The target is a carboxymuconolactone decarboxylase family protein from Methylophilus, or possibly one domain of it: MTPRLAFWELSPELMASYTALNHQLEKSTLGKPFIELINLRVSHINGCAYCLGIHAKSLRAAGESNSRIDQLGGWQVSDQYTEKERAALAWTDAVTNIVTSGTPDDVFNALKTHFTDQEISDLTFAIITMNALNRLGISMRK

The starting binder is an antibody Fv with a heavy and a light variable domain: VH: QVQLVQSGAEVRKPGASVKVSCKASGDTFGDLDISWVRQAPGQGLEWMGGIYHLFDMKNYAQAFQGRVTITANESTSTAYMELSSLRSEDTAIYYCAREEEKEDAFLYWGAGTLVTVSS VL: DIQMTQSPSTLSASIGDRVTITCRASEGIDNYLAWYQQKPGKAPKLLIYKASSLQSGAPSRFSGSGSGTDFTLTISSLQPDDFATYYCQQSFSLPFTFGGGTKLEIK

This is the structural model for those sequences.
């Protein structure tokens, strides 16, 4: 399937802004492998096939186990994830599905036992950024 | 170990374009997060721009905005830098380099491609 | 853009000397600072990453220090092989920028 539009060529300055944002996210104390796990989960929820391939490959290169990659869609009932990861995945789902979830207080408050305020802010930016890129990729058939 | 193999030297007239290639080799090629850095004779290093594997996202230094185009072909593990509207001041060695996550620095460099712009 | 100011531009020293090269960022870059060595006709070679970490294979006489805006590369005992030009580079934010270079000449 060919893309509807080559948006990365048509809007290069807008894409450069996303590049700069991703570069800053990679410096977060959350760490790149953790952010990639979140990116993979966002991409699962939104159904971005291109992004799924990129993030799964990145996680394998970082040493992530196949079982954790394969089970991420069922994280709620899997024993493969730490309490810290489960708190972040719940927030990821809530922010991604914001229209229906309303980002409940109990989901947000669970983050505070595992993350600093800056890390919660960074996590939210990572989720939002991956949602935006998923929308570009899906809508333009990348 | 990653090796970056660049295309050979080029000679161009002012107003022309040049396209330099950079092939990442080895069975452990990784992603194509490649930057281009140039060095005019007797001058320092100047970052021109880079391409990042997610969506082929790009960022260019302001001095080259509008004249440089960086692309990649993942199937051949090759990145390209095209510089248009060449001037004599563009005579330089053009390096490709790969930023490594652990180092947050350019660990792997190509040997460089000399581009000469003369009448 | 973050400007990297490197000094001195040229430095002459004798074998065995302790040599210091400085690099100043126009704004804070934490420890996202690298040092490269470049010999004539060759590509730059990474010496120091994240301000103070010595790259594998680099001689132990090289060390880096600093954080924020002020950074230093030190050669504890200069050797003939150290004749080269040295560059600092920030990787804190795009666009990446290099210092102007320090040419080290051995007396």
């Amino acid at each position: 399937m060919t893309p509807r539009l080559a948006f990365w060529e048509l809007s290069p300055e807008l894409m450069a802004s996303y590049t700069a944002l991703n570069h800053q996210l990679e410096k977060s104390t959350l760490g790149k492998p953790f952010i990639e796990l979140i990116n993979l989960r966002v991409s699962h929820i939104n159904g971005c096939a291109y992004c799924l391939g990129i993030h799964a490959k990145s996680l394998r290169a970082a040493g992530e186990s196949n079982s954790r990659i394969d089970q991420l869609g069922g994280w709620q009932v899997s024993d493969q994830y730490t309490e810290k990861e489960r708190a972040a995945l719940a927030w990821t789902d809530a922010v991604t599905n914001i229209v229906t979830s309303g980002t409940p207080d109990d989901v947000f408050n669970a983050l505070k036992t595992h993350f600093t305020d800056q890390e919660i802010s960074d996590l939210t930016f990572a989720i939002i950024t991956m949602n935006a890129l998923n929308r570009l990729g899906i809508s333009m058939r990348k | 170990q990653v090796q970056l193999v660049q295309s050979g030297a080029e000679v161009r007239k002012p107003g022309a374009s040049v396209k330099v290639s950079c092939k990442a080799s080895g069975d452990t090629f990784g992603d194509l997060d490649i930057s281009w850095v140039r060095q005019a004779p007797g001058q320092g290093l100047e970052w021109m721009g880079g391409i990042y594997h997610l969506f082929d996202m790009k960022n260019y230094a302001q001095a080259f905005q509008g004249r440089v185009t960086i692309t990649a072909n993942e199937s051949t593990s090759t990145a390209y830098m095209e510089l248009s509207s060449l001037r004599s001041e563009d005579t330089a060695i053009y390096y490709c380099a790969r930023e490594e996550e652990k180092e947050d620095a350019f660990l792997y460099w190509g040997a460089g491609t000399l581009v000469t712009v003369s009448s | 853009d973050i400007q990297m100011t490197q000094s001195p531009s040229t430095l002459s020293a004798s074998i065995g000397d302790r040599v210091t090269i400085t690099c100043r960022a126009s704004e804070g870059i934490d420890n996202y600072l690298a040092w490269y060595q470049q010999k004539p006709g060759k590509a730059p070679k990474l010496l120091i990453y994240k301000a103070s970490s010595l790259q594998s294979g680099a001689p132990s006489r090289f060390s880096g220090s600093g954080s924020g805006t002020d950074f230093t590369l030190t050669i504890s005992s200069l050797q003939p092989d150290d004749f080269a030009t040295y560059y600092c580079q920030q990787s804190f934010s795009l666009p990446f920028t290099f210092g102007g270079g320090t040419k080290l000449e051995i007396k």

The site is largely helical. CDR-H2 lies against a hydrophobic patch that includes F7, M15, Y18, Y50, C51, I54 and L133, the light chain meets H23, Q24 and K27, and CDR-H3 reaches K32. Binder residues carry the prefix H: or L: and are numbered sequentially along each chain; residues without a prefix belong to the target.

All structures and outcomes here are computed, and no statement about binding has been tested by experiment. Each round mutates the best design so far, called the template, and is compared with it.

## Round 1: three heavy-chain positions

The first variant is H:D31N+H:D56F+H:E101F. In the starting design, H:D31 in CDR-H1 has no stable contact, H:D56 in CDR-H2 only grazes Y50, and H:E101 in CDR-H3 rests against K32. Set against that design, the variant is predicted to bind tighter, and it becomes the template.

H:N31 still finds no steady partner, but H:F56 packs against W8. H:F101 lies across K32, P33, E36 and A62 and makes a backbone hydrogen bond with K32, while H:D104 gains a salt bridge to that lysine. Trading carboxylates for rings plausibly buries more nonpolar surface, although this round cannot divide the credit among the mutations.

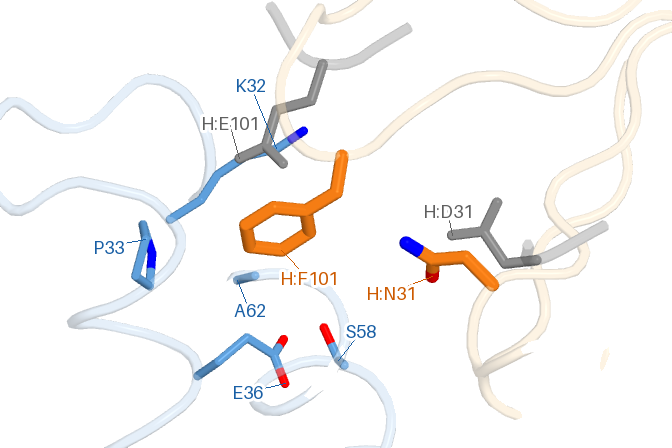
H:E101F and H:D31N are shown with K32, P33, E36, S58 and A62, with old side chains in gray, new ones in orange and target residues in blue. Only one of the repeated predictions is pictured each time, with dashes for its possible hydrogen bonds; the text goes by what most predictions agree on, which may be fewer bonds.

## Round 2: tyrosine at H:101

H:F101Y adds a hydroxyl to the ring that covers K32, P33, E36 and A62. The expected effect is that binding gets neither stronger nor weaker, so the template stays.

The tyrosine packs against E26 and K32 and hydrogen-bonds to the K32 backbone. The other contacts of the phenylalanine disappear, as does the H:D104 salt bridge, while H:L54 picks up H55. Gains and losses appear to balance, which suggests that an aromatic ring can serve here in more than one arrangement.

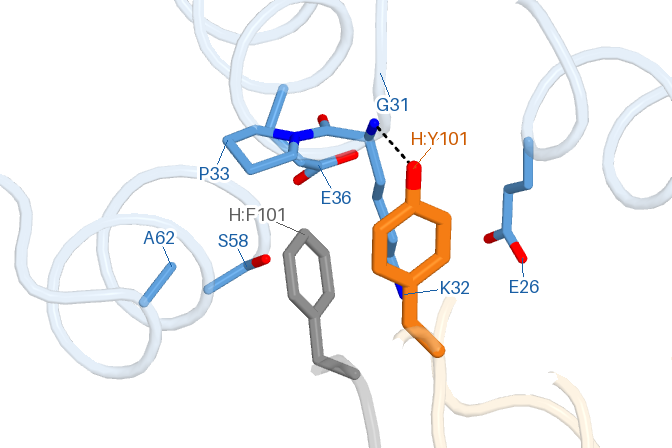
H:F101Y is shown with target residues including E26, K32, P33, E36 and A62.

## Round 3: alanine at H:101

H:F101A cuts the same side chain, which spans K32, P33, E36 and A62, down to a methyl group. The prediction makes this a losing mutation, and H:F101 is kept.

Alanine touches only K32, and the backbone hydrogen bond is gone. Because nothing else is mutated, this round shows that the phenylalanine contributes in its own right, probably by covering surface that a small residue cannot reach.

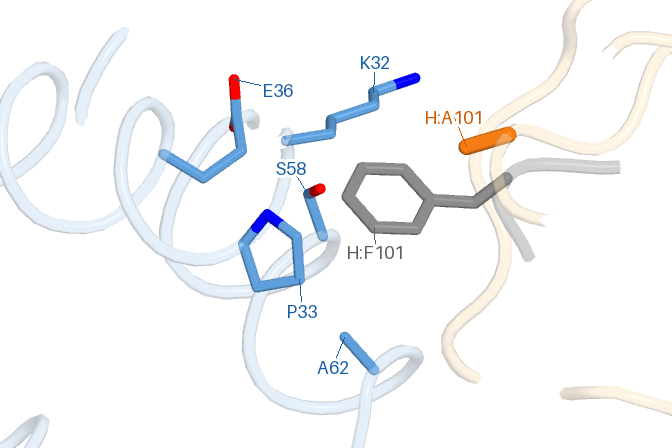
H:F101A is shown with K32, P33, E36, S58 and A62.

## Round 4: arginine at L:30

L:D30R reverses the charge of a CDR-L1 residue that has no lasting contact with the target. Relative to the template, predicted binding improves, and the mutation is carried forward.

The arginine hydrogen-bonds to the backbone of K27, where a helix gives way to a loop. A positive residue beside a lysine may seem a poor match, but its partner is the main chain. Arginine has the length and the hydrogen-bond donors to reach a backbone carbonyl, and aspartate has neither, which probably explains the gain.

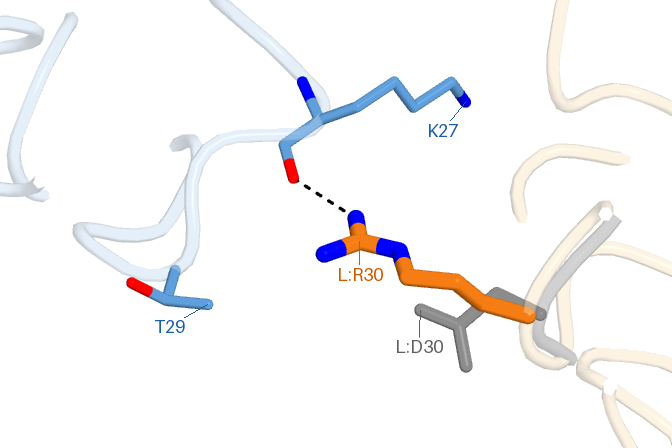
L:D30R is shown with K27 and T29.

## Round 5: leucine at L:93

L:S93L enlarges a CDR-L3 residue that only brushes H23 and Q24. With it installed, the Fv is expected to be an equivalent binder, and the serine stays.

The leucine does pack against Q24. A hydrophobic side chain may simply gain little from resting on a polar glutamine.

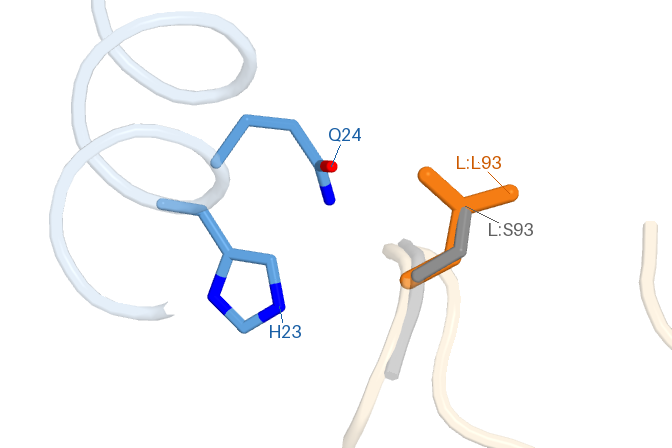
L:S93L is shown with H23 and Q24.

## Round 6: H:31, H:56 and H:101

The next variant is H:N31L+H:F56D+H:F101K. In the current template, H:N31 lies against K57, H:F56 against W8, and H:F101 across K32, P33, E36 and A62. The variant is predicted to bind more weakly and is set aside.

H:L31 has no stable contact, and H:D56 merely skims Y50, leaving the W8 contact behind. H:K101 still touches K32 and A62 but brings its positive charge close to that of K32. New contacts from H:F29 to K57, R60 and A61 do not compensate. Lost aromatic packing and charge repulsion are both plausible causes, and they cannot be separated here.

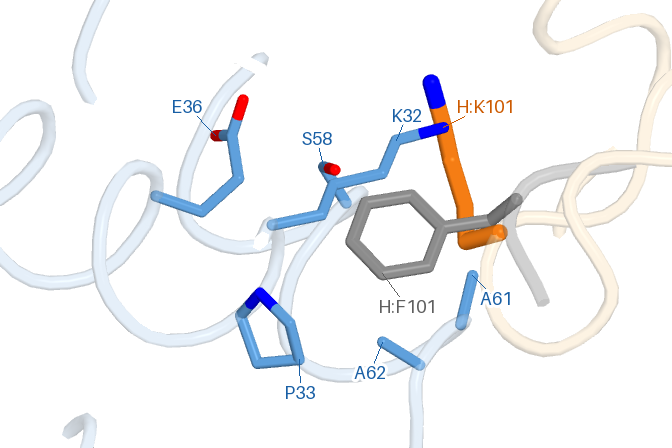
H:F101K is shown with target residues including K32, P33, E36 and A62.

## Round 7: H:28, H:101 and L:32

H:T28W+H:F101L+L:Y32E alters a CDR-H1 threonine that grazes K57, the ring over K32, P33, E36 and A62, and a CDR-L1 tyrosine lying against K27. The predicted effect is weaker binding, so the template is unchanged.

H:W28 makes hardly more contact than the threonine. H:L101 keeps K32 and A62 but loses P33, E36 and the backbone hydrogen bond. L:E32 stays against K27 and forms a salt bridge with it, which is not enough to rescue the combination. The reduced coverage at H:101 echoes the alanine result, though any of the mutations may contribute.

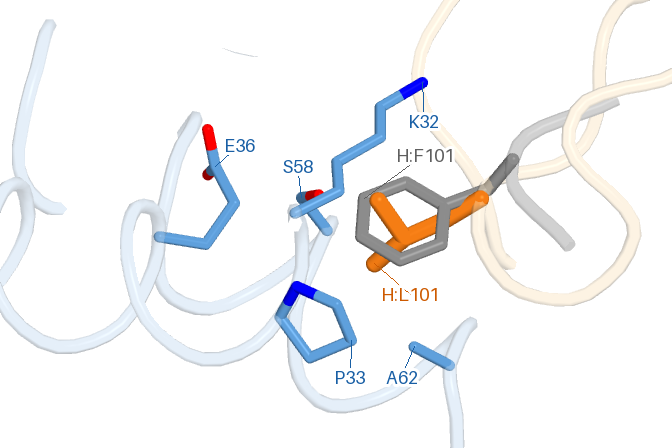
H:F101L is shown with K32, P33, E36, S58 and A62.

## Round 8: aspartate at H:30

H:G30D places a carboxylate on a CDR-H1 residue that lightly touches I54 and K57. The prediction rates it neutral for binding, and the glycine is retained.

The aspartate packs against K57 and forms a salt bridge with it. At the edge of an interface, such a pair may do little more than repay the cost of shedding water from both charges.

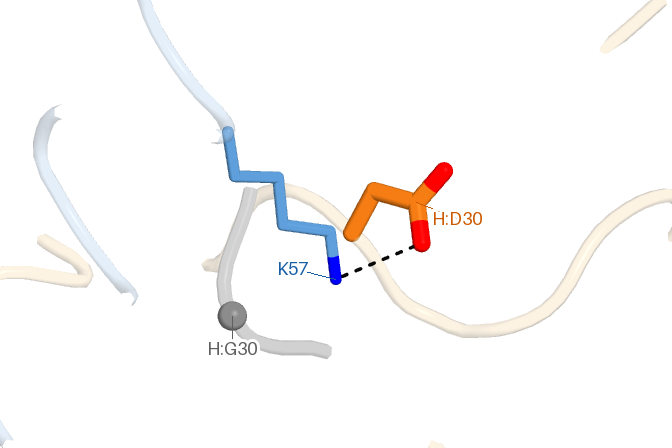
H:G30D is shown with K57, the old binder being laid onto the new pose.

## Round 9: tryptophan at H:55

H:F55W enlarges the CDR-H2 residue that sits among F7, Y50, C51, L133, G137 and K142 and makes a backbone hydrogen bond with Y50. Relative to the template, predicted binding deteriorates sharply, and the mutation is dropped.

The tryptophan keeps all of these contacts and adds M15, but its neighbours suffer: H:F56 leaves W8, and H:M57 leaves L133. The pocket seems to accept the larger ring only by displacing the adjoining loop. A side chain can therefore gain contacts while the interface as a whole loses quality.

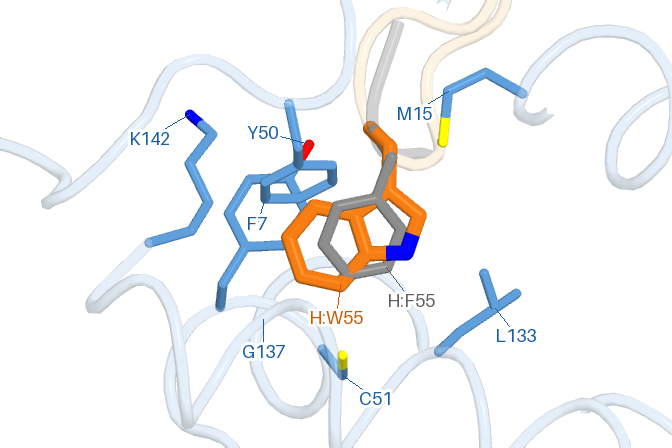
H:F55W is shown with F7, M15, Y50, C51, L133, G137 and K142.

## Round 10: leucine at H:31

H:N31L, now made alone, replaces the asparagine that rests against K57. With it installed, the Fv is expected to bind about as well as before, and H:N31 remains.

Leucine makes the same contact, so this position seems indifferent to the change in polarity. The result also suggests that the loss in round 6 comes mainly from H:F56D, H:F101K or both.

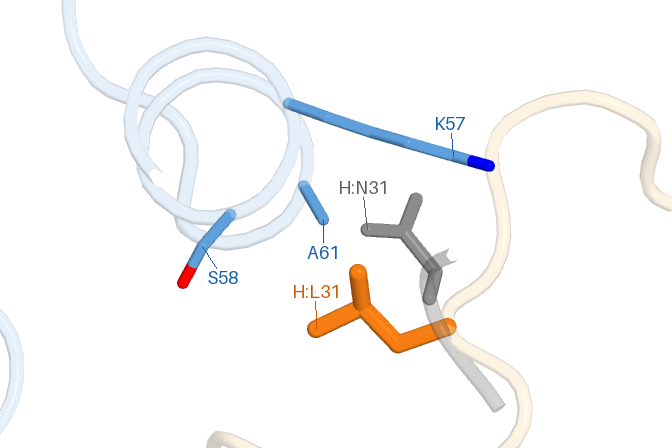
H:N31L is shown with K57, S58 and A61.

## Round 11: aspartate at H:28

H:T28D puts a negative charge where threonine just reaches K57. Variant and template are predicted to bind about the same, so the template stands.

The aspartate forms no steady contact with the lysine or anything else on the target. This position is probably too peripheral to matter much.

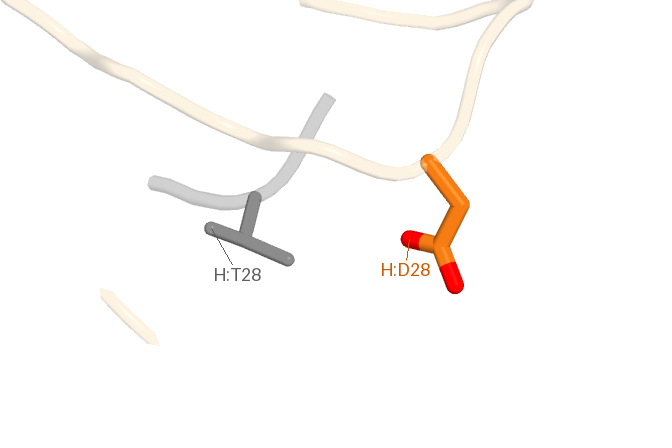
H:T28D is shown with the old binder laid onto the new pose and no target residue near enough to be drawn.

## Round 12: phenylalanine at L:32

L:Y32F removes the hydroxyl from the ring that lies against K27. The predicted effect is stronger binding, and this variant becomes the template.

The phenylalanine keeps the K27 contact, and in the other chain H:F29 gains a backbone hydrogen bond to K57. The contacts do not clearly explain the improvement. One possibility is that the ring suits the aliphatic stem of the lysine, while the hydroxyl is costly to bury there.

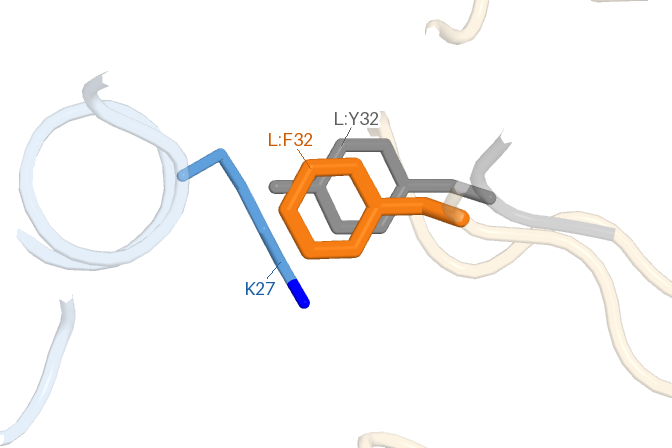
L:Y32F is shown with K27.

## Round 13: H:29, H:54 and L:32

H:F29Y+H:L54I+L:F32L makes a conservative change at each of three positions. H:F29 has the backbone hydrogen bond to K57, H:L54 packs against I54, and L:F32 against K27. The prediction marks the combination as a heavy loss, and it is discarded.

H:I54 and L:L32 keep their partners, but H:Y29 only skims K57. Elsewhere, H:F101 loses its backbone hydrogen bond with K32, and L:F92 no longer packs against K27. Small changes of shape may together unsettle several loops, though no single mutation can be blamed.

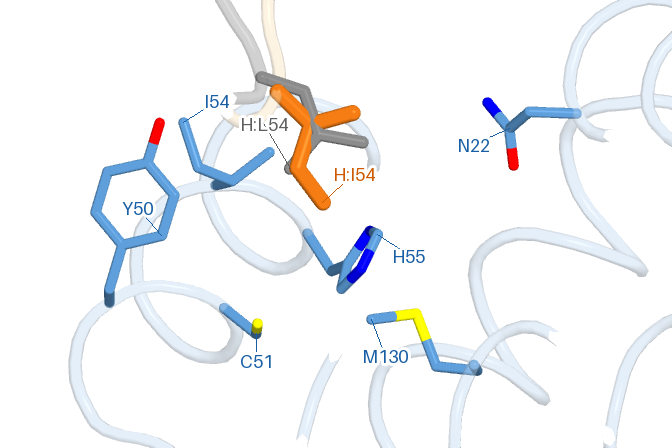
H:L54I is shown with N22, Y50, C51, I54, H55 and M130.

## Round 14: serine at H:30

H:G30S adds a small polar side chain to the glycine at the fringe of K57. Relative to the template, predicted binding is essentially unchanged, so the mutation is not adopted.

The serine makes equally slight contact. H:M57 gains N22, and H:F29 loses its hydrogen bond to K57. That this bond can go without a net cost is reason to doubt that it explains round 12.

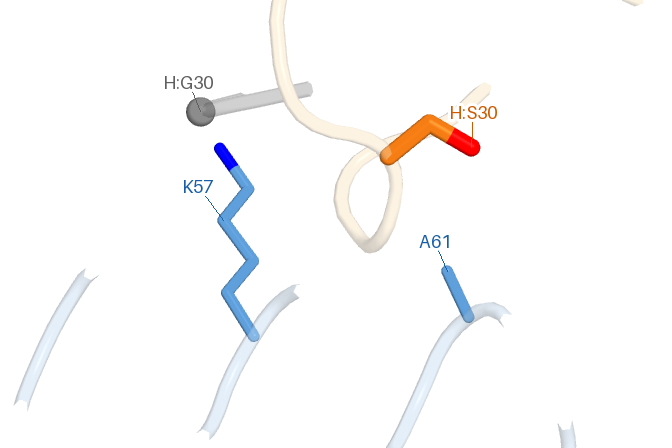
H:G30S is shown with K57 and A61, the old binder being laid onto the new pose.

## Round 15: proline at H:55

H:F55P replaces the ring held among F7, Y50, C51, L133, G137 and K142. With it installed, the Fv is expected to be an inferior binder, and the phenylalanine stays.

Proline touches only Y50. The backbone hydrogen bonds from positions H:53 and H:55 to Y50 are lost, as are the H:F29 bond to K57 and the H:M57 contact with M15. H:H53 instead bonds to E36, H:F56 meets F7, and H:M57 reaches N22. Proline probably both underfills the pocket and reshapes the loop. Together with the tryptophan result, this points to a pocket closely matched to phenylalanine.

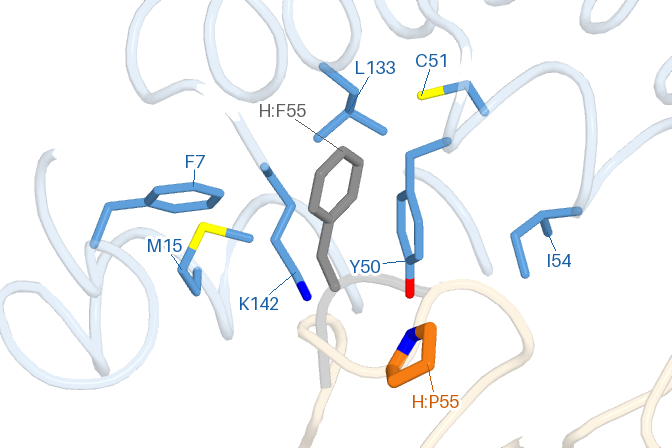
H:F55P is shown with F7, M15, Y50, C51, I54, L133 and K142.

## The resulting design

The best design overall is the round 12 template, which carries H:D31N+H:D56F+H:E101F+L:D30R+L:Y32F. It is predicted to bind far better than the starting Fv, and its interface is modelled with confidence.

Its sequence is: VH: QVQLVQSGAEVRKPGASVKVSCKASGDTFGNLDISWVRQAPGQGLEWMGGIYHLFFMKNYAQAFQGRVTITANESTSTAYMELSSLRSEDTAIYYCAREEFKEDAFLYWGAGTLVTVSS VL: DIQMTQSPSTLSASIGDRVTITCRASEGIRNFLAWYQQKPGKAPKLLIYKASSLQSGAPSRFSGSGSGTDFTLTISSLQPDDFATYYCQQSFSLPFTFGGGTKLEIK

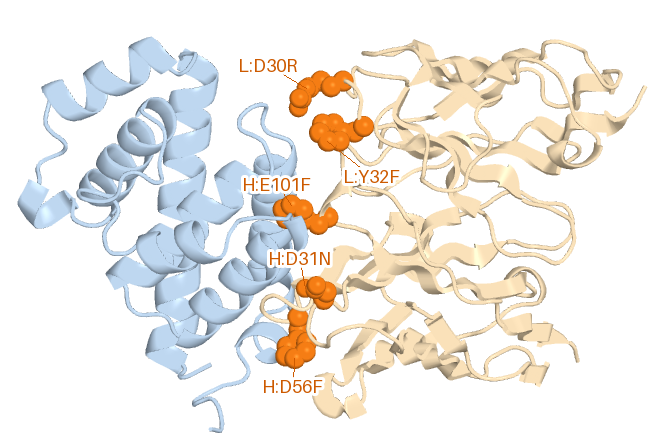
The whole final complex is shown with the target in pale blue, the binder in pale orange and the side chains that differ from the start as orange spheres.

The predictions favor a hydrophobic CDR-H2, with phenylalanine at H:55 in the pocket beside Y50 and L133. It is flanked by H:L54 on I54, H:F56 on W8, and H:M57 across M15, Y18, T19 and L133, although these neighbours are never varied alone. At H:101 the predictions favor an aromatic ring against K32, either phenylalanine or tyrosine. Around K27 they favor phenylalanine at L:32 and arginine at L:30 reaching the target backbone. In the final model, H:D104 pairs with both K27 and K32, and CDR-L3 holds H23, Q24 and K27 through packing and backbone hydrogen bonds.

The single changes tried at H:28, H:30, H:31 and L:93 bring no predicted benefit, even when they add a contact or a salt bridge. The predictions argue against tryptophan or proline at H:55 and alanine at H:101. Less firmly, since the evidence comes from combined mutations, they also argue against giving up the rings at H:56 and L:32, or placing leucine or lysine at H:101 beside K32.